The target is an Archease domain-containing protein from an Aquificota bacterium.

Target sequence: MVMNTEVEMTKEFQTFDTTADTGLEIYGASLEEVFRNALRGLFDLITDLDKIEAQEEVTVEAQGEDWVDLLVSWLNELVFLQDARDWLFKECVIEKLEPHYIKAHCSGERFKKGKHPIKTLVKAATLHQARIEKSPQGYKARVVLDV

Starting binder: MREEERRRRALEAVRRVVRELKERGLERAYEIFEHFYKRMERKPVSAEEVLRFAEKYKDEDDPIRRELVRELLRELEEILQ

Structure prediction before any mutation:
């Protein structure tokens, strides 16, 4: 039997919904994978990720004071683009990733009624209990969302 | 210019929401507005985009945030007339 580690390494994210909090647990072998998978987890929560097509690309940048703040800022920039400009993102290619800065080329499309279901209205990603944990197998991040 | 004035007034309106939330000790409640305000300092955003962003928060369960957002929406609508 393959050890549980391989099962965790193939999972990109999962949602959690407790009595107090709703959010994302995000997995990756590297911090780049965590940030890419955070994007995918966010948009799978907002809509059905499988129904988003990578038809247009836009450069997305965010800043933060450390890795955790950067991850929250990254998610909030994506929330802004969804809220104000109707973006739904499928995936991204990270051009630059540093503790205080991310620049990525994000691909997706604009919201289309009848194509993209409305699942969860995400108001914000929060710093509340936000964390990134390193292990020999990679990284695990947790972000609470205001829904 | 009229567009630049609209943008400036919209920025000030968002700044007031962030300040009001902070003064009332509602730190978690302002994170997305604080992010948006910081973004406006670095990148252009139109008053129309500010309005579309704010409309998604008009029916907040939290009565304090709801009132502040509805005041923001009224001001943004006046700015865009």
């Amino acid at each position: 039997m393959v050890m549980n580690t391989e099962v965790e390494m193939t999972k990109e994210f999962q949602t959690f919904d407790t009595t107090a909090d709703t959010g994302l647990e995000i997995y990756g072998a590297s911090l780049e994978e965590v940030f890419r998978n955070a994007l995918r987890g966010l948009f799978d929560l907002i809509t059905d990720l499988d129904k988003i097509e990578a038809q247009e690309e836009v450069t997305v940048e965010a800043q933060g004071e450390d890795w955790v703040d950067l991850l929250v800022s990254w998610l909030n920039e994506l929330v802004f683009l969804q809220d104000a400009r109707d973006w739904l993102f499928k995936e991204c290619v990270i051009e630059k990733l540093e503790p205080h800065y991310i620049k990525a080329h994000c691909s997706g499309e604009r919201f289309k009624k009848g194509k993209h279901p409305i699942k969860t209205l995400v108001k914000a990603a929060t710093l509340h209990q936000a964390r990134i944990e390193k292990s020999p197998q990679g990284y695990k991040a947790r972000v609470v969302l205001d829904v | 210019m009229r567009e630049e004035e609209r943008r400036r007034r919209a920025l000030e309106a968002v700044r007031r929401v962030v300040r009001e939330l902070k003064e009332r000790g509602l730190e978690r409640a302002y994170e997305i507005f604080e992010h948006f305000y910081k973004r406006m300092e670095r990148k252009p955003v139109s008053a129309e985009e500010v309005l579309r962003f704010a409309e998604k928060y008009k029916d907040e369960d939290d009565p304090i945030r709801r009132e502040l957002v509805r005041e923001l929406l009224r001001e943004l609508e006046e700015i865009l007339q």

All structures and binding effects here were computed rather than measured, so they may be mistaken.

## Design 1: Arg42→Trp

Arg42, on the binder's second helix, rested against the target's Gln63. With Trp there, the design was predicted to bind better and became the best design so far. The indole lay along target strand residues Glu61, Ala62 and Gln63, probably helping by covering more surface. The binder's Lys38 also gained a salt bridge to the target's Glu65.

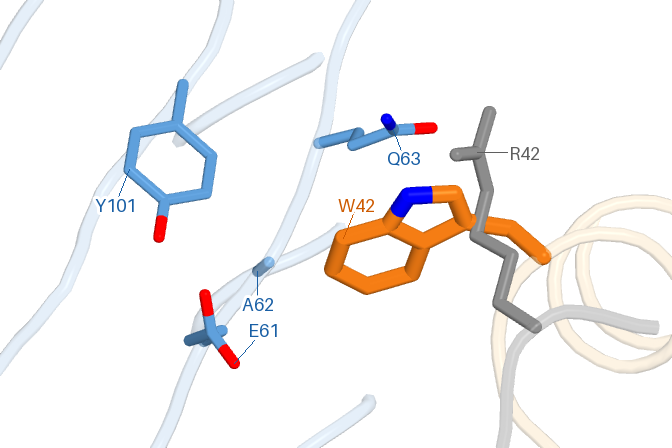
Arg42→Trp beside Glu61, Ala62 and Gln63, with the old side chain gray, the new one orange and target residues blue. Here and below, any dashes link polar atoms that lie close in one sampled model; the text goes by what most predictions agree on, which may be fewer bonds.

## Design 2: His35→Tyr, Trp42→Ser, Glu49→Tyr

The binder's His35 touched the target's Val72 and Ser73 and hydrogen-bonded to Ser73 and Asn76. Trp42 covered the target strand, while Glu49, on the third helix, met the target's Phe80 and paired with its Arg85. This combination was predicted to bind far worse and was dropped. No reliable bound arrangement emerged. Losing both a broad ring and a charge pair could explain that, but no single edit can be blamed.

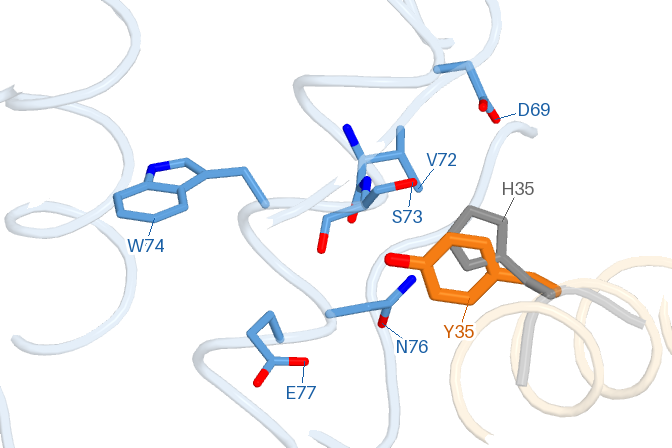
His35→Tyr, overlaid on the earlier design's pose, near target Val72, Ser73, Asn76 and Glu77.

## Design 3: Tyr57→Phe

Tyr57, on the binder's third helix, leaned on the target's Lys123 and hydrogen-bonded to its Asp146. Removing the hydroxyl gave a design predicted to bind far better, and the edit was kept. Phe57 still lay against Lys123, without the hydrogen bond. A partly buried hydroxyl may have cost more in lost hydration than that bond repaid, though the contacts alone do not explain the gain.

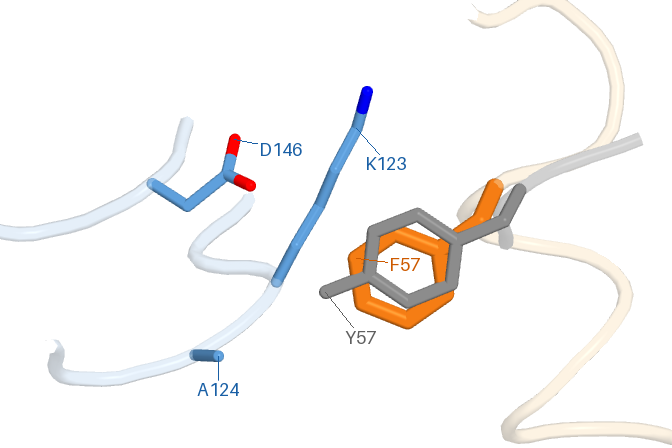
Tyr57→Phe with target Lys123, Ala124 and Asp146.

## Design 4: Phe36→Arg

The binder's Phe36, on the second helix, sat against the target's Phe80. The Arg version was predicted to bind far worse than the best design so far and was discarded. It could not be placed on the target with confidence. The edit probably broke an aromatic contact and pushed a charge into a nonpolar patch.

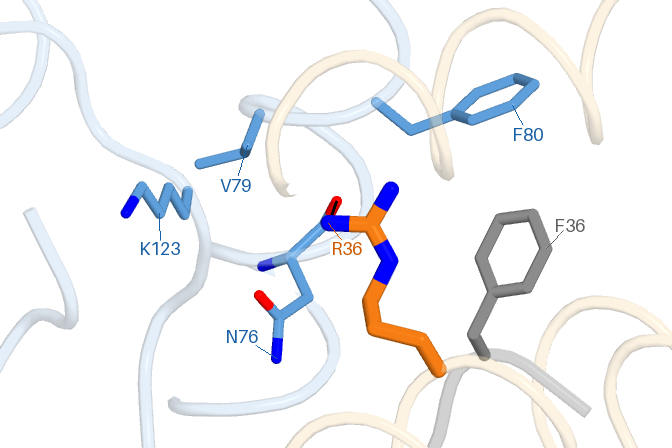
Phe36→Arg with target Asn76, Val79, Phe80 and Lys123.

## Design 5: Lys56→Arg

Lys56, on the binder's third helix, touched the target's Asp83 and Lys123 and hydrogen-bonded to the Lys123 backbone. Although the charge was unchanged, the design was predicted to bind worse, so Lys stayed. Arg56 formed a salt bridge with Asp83 but lacked the backbone bond, and the binder's Arg65 lost its pairing with the target's Asp146. The smaller amine of Lys may have fitted the backbone site more easily.

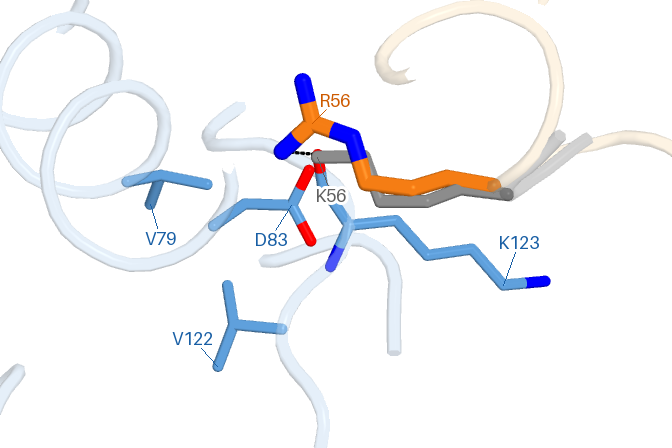
Lys56→Arg among target Val79, Asp83, Val122 and Lys123.

## Design 6: His35→Trp

At this stage the binder's His35 hydrogen-bonded to the target's Asp69 and touched Val72 and Ser73. Trp was predicted to bind far better, making this the best design so far. Its ring lay across Ser73, Asn76 and Glu77 of the target helix and hydrogen-bonded to Ser73. Trp likely suited this polar surface because it offers a wide face while retaining an NH donor.

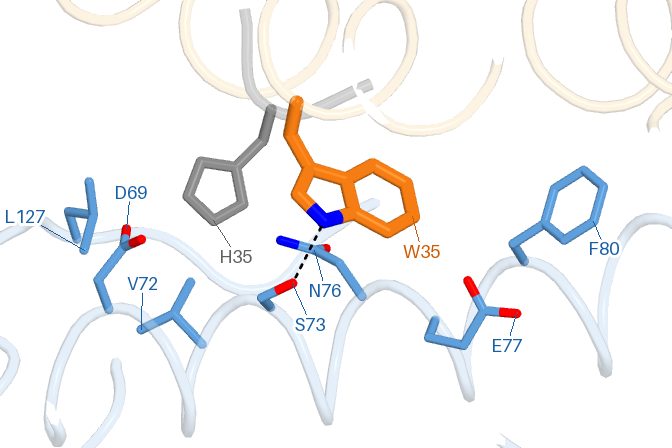
His35→Trp with target Asp69, Val72, Ser73, Asn76 and Glu77.

## Design 7: Arg52→Lys

The binder's Arg52, on the third helix, touched the target's Ala84, hydrogen-bonded to the backbones of Asp83 and Ala84, and paired with Asp86. Predicted binding was about the same with Lys, and Arg was retained. Lys52 kept only the Ala84 contacts, suggesting that the others contributed little.

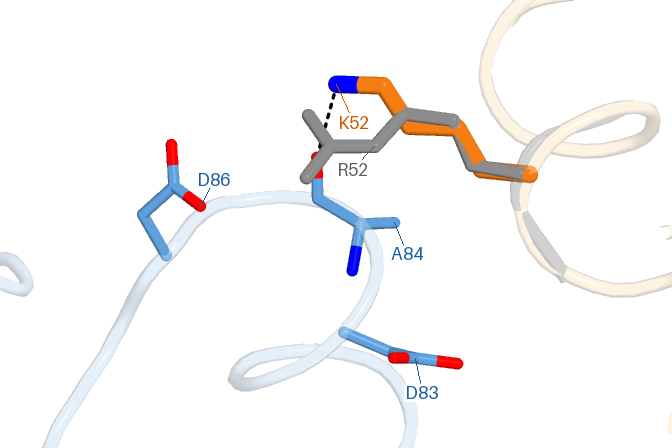
Arg52→Lys near target Asp83, Ala84 and Asp86.

## Design 8: Arg19→Glu

Arg19, on the binder's first helix, had no lasting contact with the target. Reversing its charge left predicted binding essentially unchanged, and the edit was not kept. Glu19 made no steady contact either, so the position was probably too remote to matter.

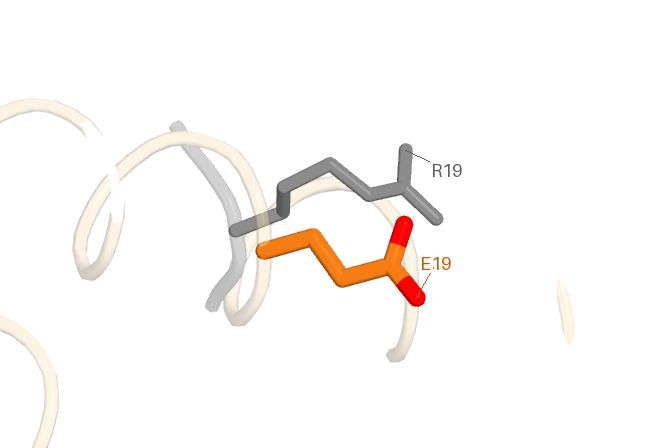
Arg19→Glu, with no target residue close enough to draw.

## Design 9: Glu31→Asp

Glu31, on the binder's second helix, touched the target's loop residue Leu127 and hydrogen-bonded to its backbone. The shorter acid was predicted to bind about as well and was not carried forward. Asp31 no longer engaged the target, but the binder's Tyr30 settled against the target's Val72 and Leu127, perhaps compensating.

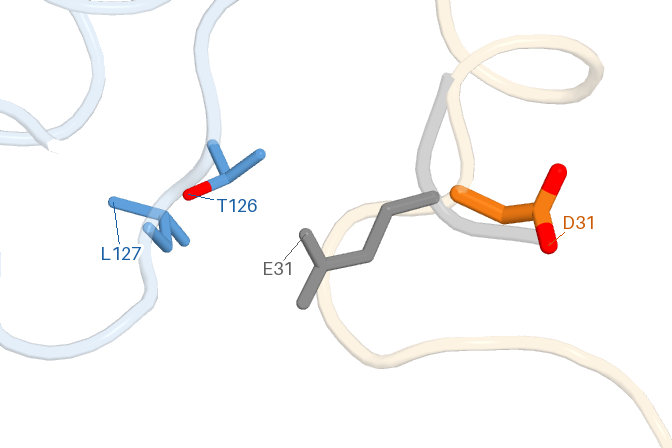
Glu31→Asp beside target Thr126 and Leu127.

## Design 10: Glu31→Phe

This edit put an aromatic ring in place of the same binder glutamate, with its hold on the target's Leu127. The design was predicted to bind much like the best design so far, which stood. Phe31 touched the target's Val72 and Leu127, so nonpolar contact may have roughly offset the lost hydrogen bond.

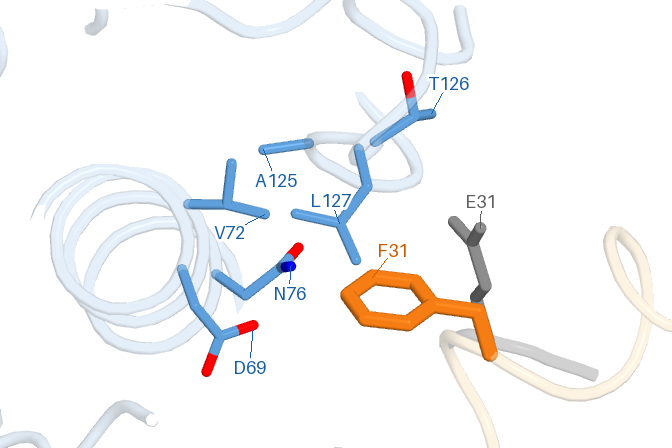
Glu31→Phe with target Asp69, Val72 and Leu127.

## Design 11: Glu49→Lys

The binder's Glu49 lay against the target's Phe80, Ala84 and Arg85 and formed a salt bridge with Arg85. With the charge reversed, the design was predicted to bind far worse and was set aside. Lys49 lost those contacts and left a positive charge near Arg85. The binder's loop residues Lys43 and Pro44 also lost their hydrogen bonds to the target's Glu61 and Arg85, respectively. Turning attraction into repulsion probably loosened the whole area.

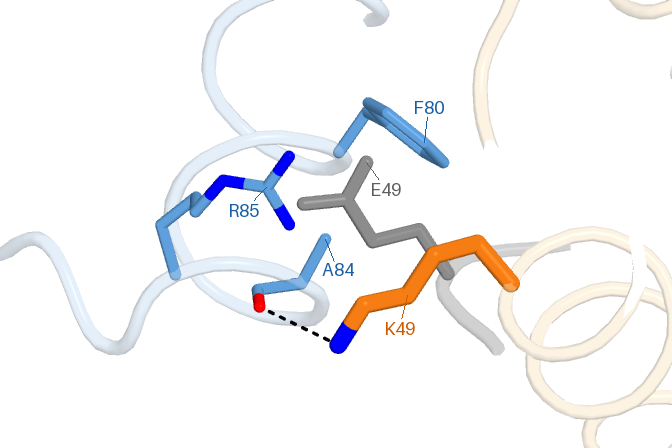
Glu49→Lys with target Phe80, Ala84 and Arg85.

## Design 12: Phe57→Leu

The binder's Phe57 rested on the target's Lys123. Leu, also nonpolar, was predicted to bind far worse, so Phe remained. The prediction settled on no dependable complex. Taken with the Tyr result, this suggested that the site needed the size and flat face of a ring, preferably without a hydroxyl.

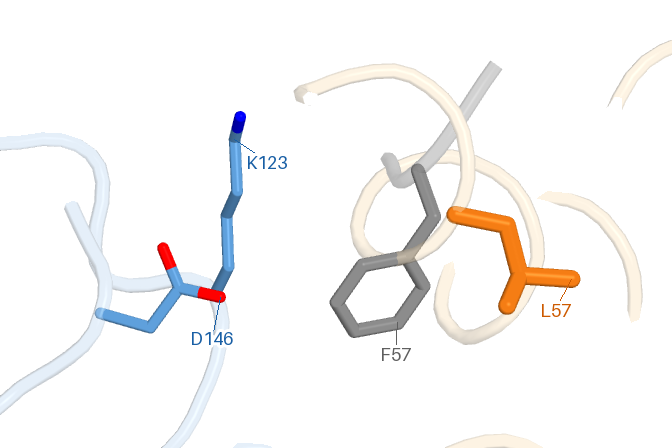
Phe57→Leu, overlaid on the earlier design's pose, near target Lys123 and Asp146.

## Design 13: Trp42→Arg

This edit restored the binder's original residue where Trp42 covered the target's Glu61, Ala62 and Gln63. The design was predicted to bind about equally well, and Trp stayed. Arg42 touched Gln63 and now also hydrogen-bonded to it. Trp's earlier advantage may have depended on context, mattering less once Trp35 and Phe57 were in the binder.

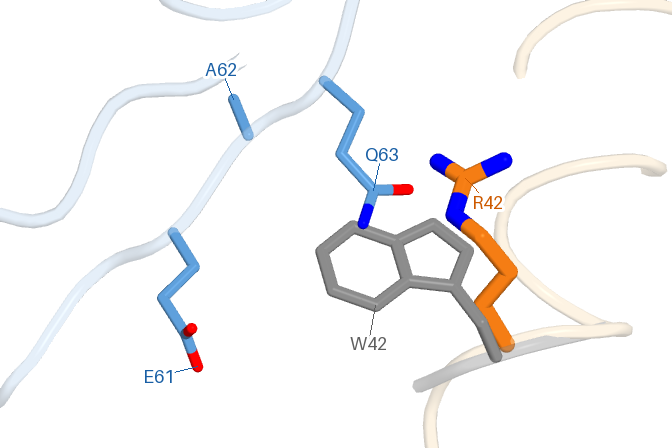
Trp42→Arg beside target Glu61, Ala62 and Gln63.

## Design 14: Arg28→Glu, Glu31→Tyr, Tyr37→Leu

All three edits fell on the binder's second helix. Arg28 touched and hydrogen-bonded to the target's His128, Glu31 held the target's Leu127, and Tyr37 had no regular target contact. Together, the edits gave a design predicted to bind better, and all were carried forward.

Glu28 only grazed His128, and Leu37 stayed clear of the target. Tyr31 touched Val72 and Leu127, as Phe had, and added a hydrogen bond to the target's Asp69. The binder's Lys38 also paired with the target's Glu65. Combining a ring with a donor made Tyr31 a plausible contributor, but it was never tested alone.

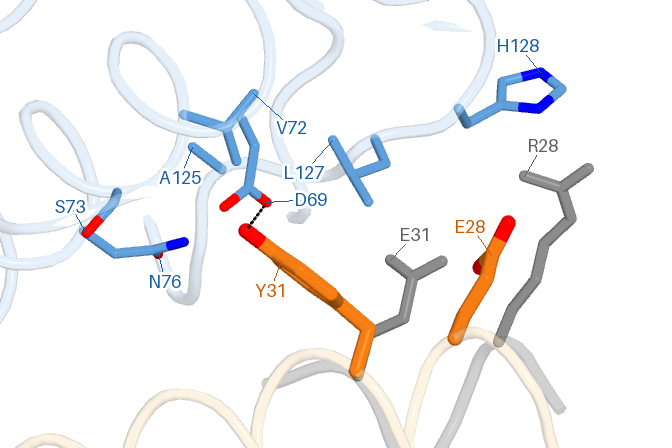
Glu31→Tyr and Arg28→Glu with target Asp69, Val72, Leu127 and His128.

## Design 15: Ala54→Val

Ala54, on the binder's third helix, made no sustained contact with the target. The Val design was predicted to bind worse and was dropped. Val54 did not engage the target either, and the contacts do not account for the decline. A β-branched side chain may have fitted poorly within the binder's own helical bundle.

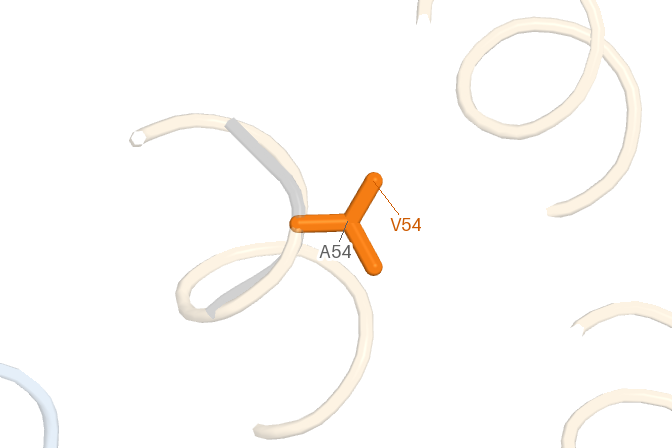
Ala54→Val, with no target residue within drawing range.

## Design 16: Arg39→Tyr

Arg39, on the binder's second helix, lay against the target's Glu77 and Phe80 and formed a salt bridge with Glu77, though it also sat near the target's positive Arg85. Tyr was predicted to bind worse, so Arg stayed. Tyr39 preserved the packing but offered Glu77 only a neutral hydrogen bond, and the binder's Lys43 switched its salt bridge from Glu77 to Glu61. Pairing with Glu77 seemed to outweigh any repulsion from Arg85.

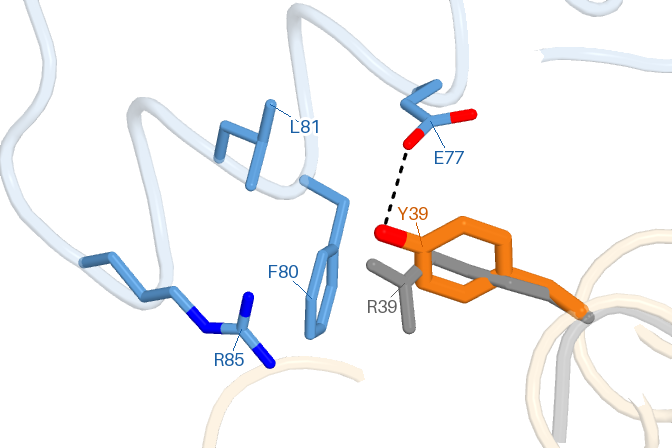
Arg39→Tyr with target Glu77, Phe80, Leu81 and Arg85.

## Design 17: Lys43→Glu, Pro44→Lys, Phe53→Trp

In the binder's loop, Lys43 paired with the target's Glu77 and hydrogen-bonded to its Glu61 backbone, while the Pro44 backbone bonded to the target's Arg85. Phe53, on the third helix, just brushed the target's Asp83. The design was predicted to bind far worse and was not kept.

The binder shifted on the target. Glu43 had no steady partner, Lys44 and Trp53 made only glancing contacts, and Trp35 lost its bond to the target's Ser73. An acid near Glu61 and Glu77, a loop without its proline, or a bulkier ring could each have contributed.

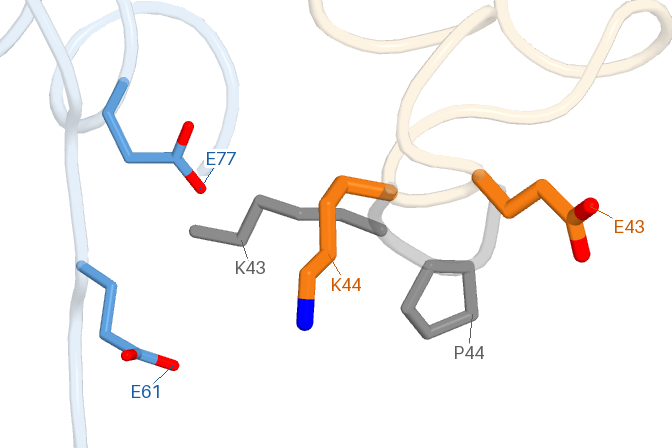
Lys43→Glu and Pro44→Lys near target Glu61 and Glu77.

## Design 18: Arg39→Val

Here a short, branched side chain replaced the binder's Arg39, which had reached the target's Glu77 and Phe80. This design was predicted to bind worse, leaving the best design so far in place. Val39 scarcely reached Glu77 and missed Phe80. Val and Tyr both gave up the salt bridge, pointing to charge as the likely requirement.

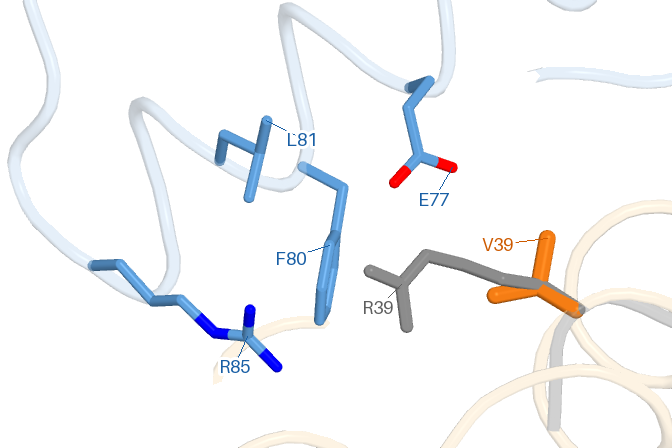
Arg39→Val with target Glu77, Phe80, Leu81 and Arg85.

## The resulting binder

Design 14 was the best overall. It carried Arg28→Glu, Glu31→Tyr, His35→Trp, Tyr37→Leu, Arg42→Trp and Tyr57→Phe, had a confidently modelled interface, and was predicted to bind far better than the start.

Final binder: MREEERRRRALEAVRRVVRELKERGLEEAYYIFEWFLKRMEWKPVSAEEVLRFAEKFKDEDDPIRRELVRELLRELEEILQ

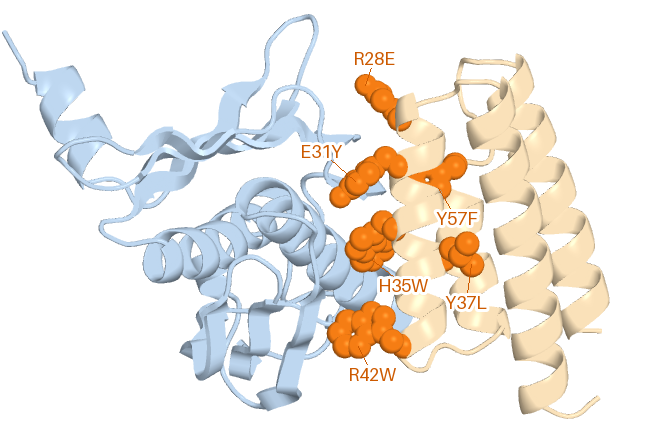
The final complex, with the target pale blue, the binder pale orange and the side chains that differ from the start as orange spheres.

## What the target wants

The predictions favored an aromatic interface on the binder's second and third helices. The strongest cases were Trp35 across the target's Ser73, Asn76 and Glu77, Phe36 against its Phe80, and Phe57 against its Lys123. Binder position 42 accepted Trp or Arg along the target strand, with Trp ahead only early on. Position 31 was tolerant, and Tyr there belonged to a favorable combination.

Around those rings, the predictions favored binder Arg39 opposite the target's Glu77, Glu49 opposite its Arg85, and Lys56 reaching its Lys123 backbone. The binder's Lys43 and Pro44 also looked worth preserving, though they were only changed in a group.

The binder edits to avoid, by these predictions, were Arg at 36 or 56, a positive charge at 49, a neutral residue at 39, Leu or Tyr at 57, and Val at 54, even though that position lay off the interface.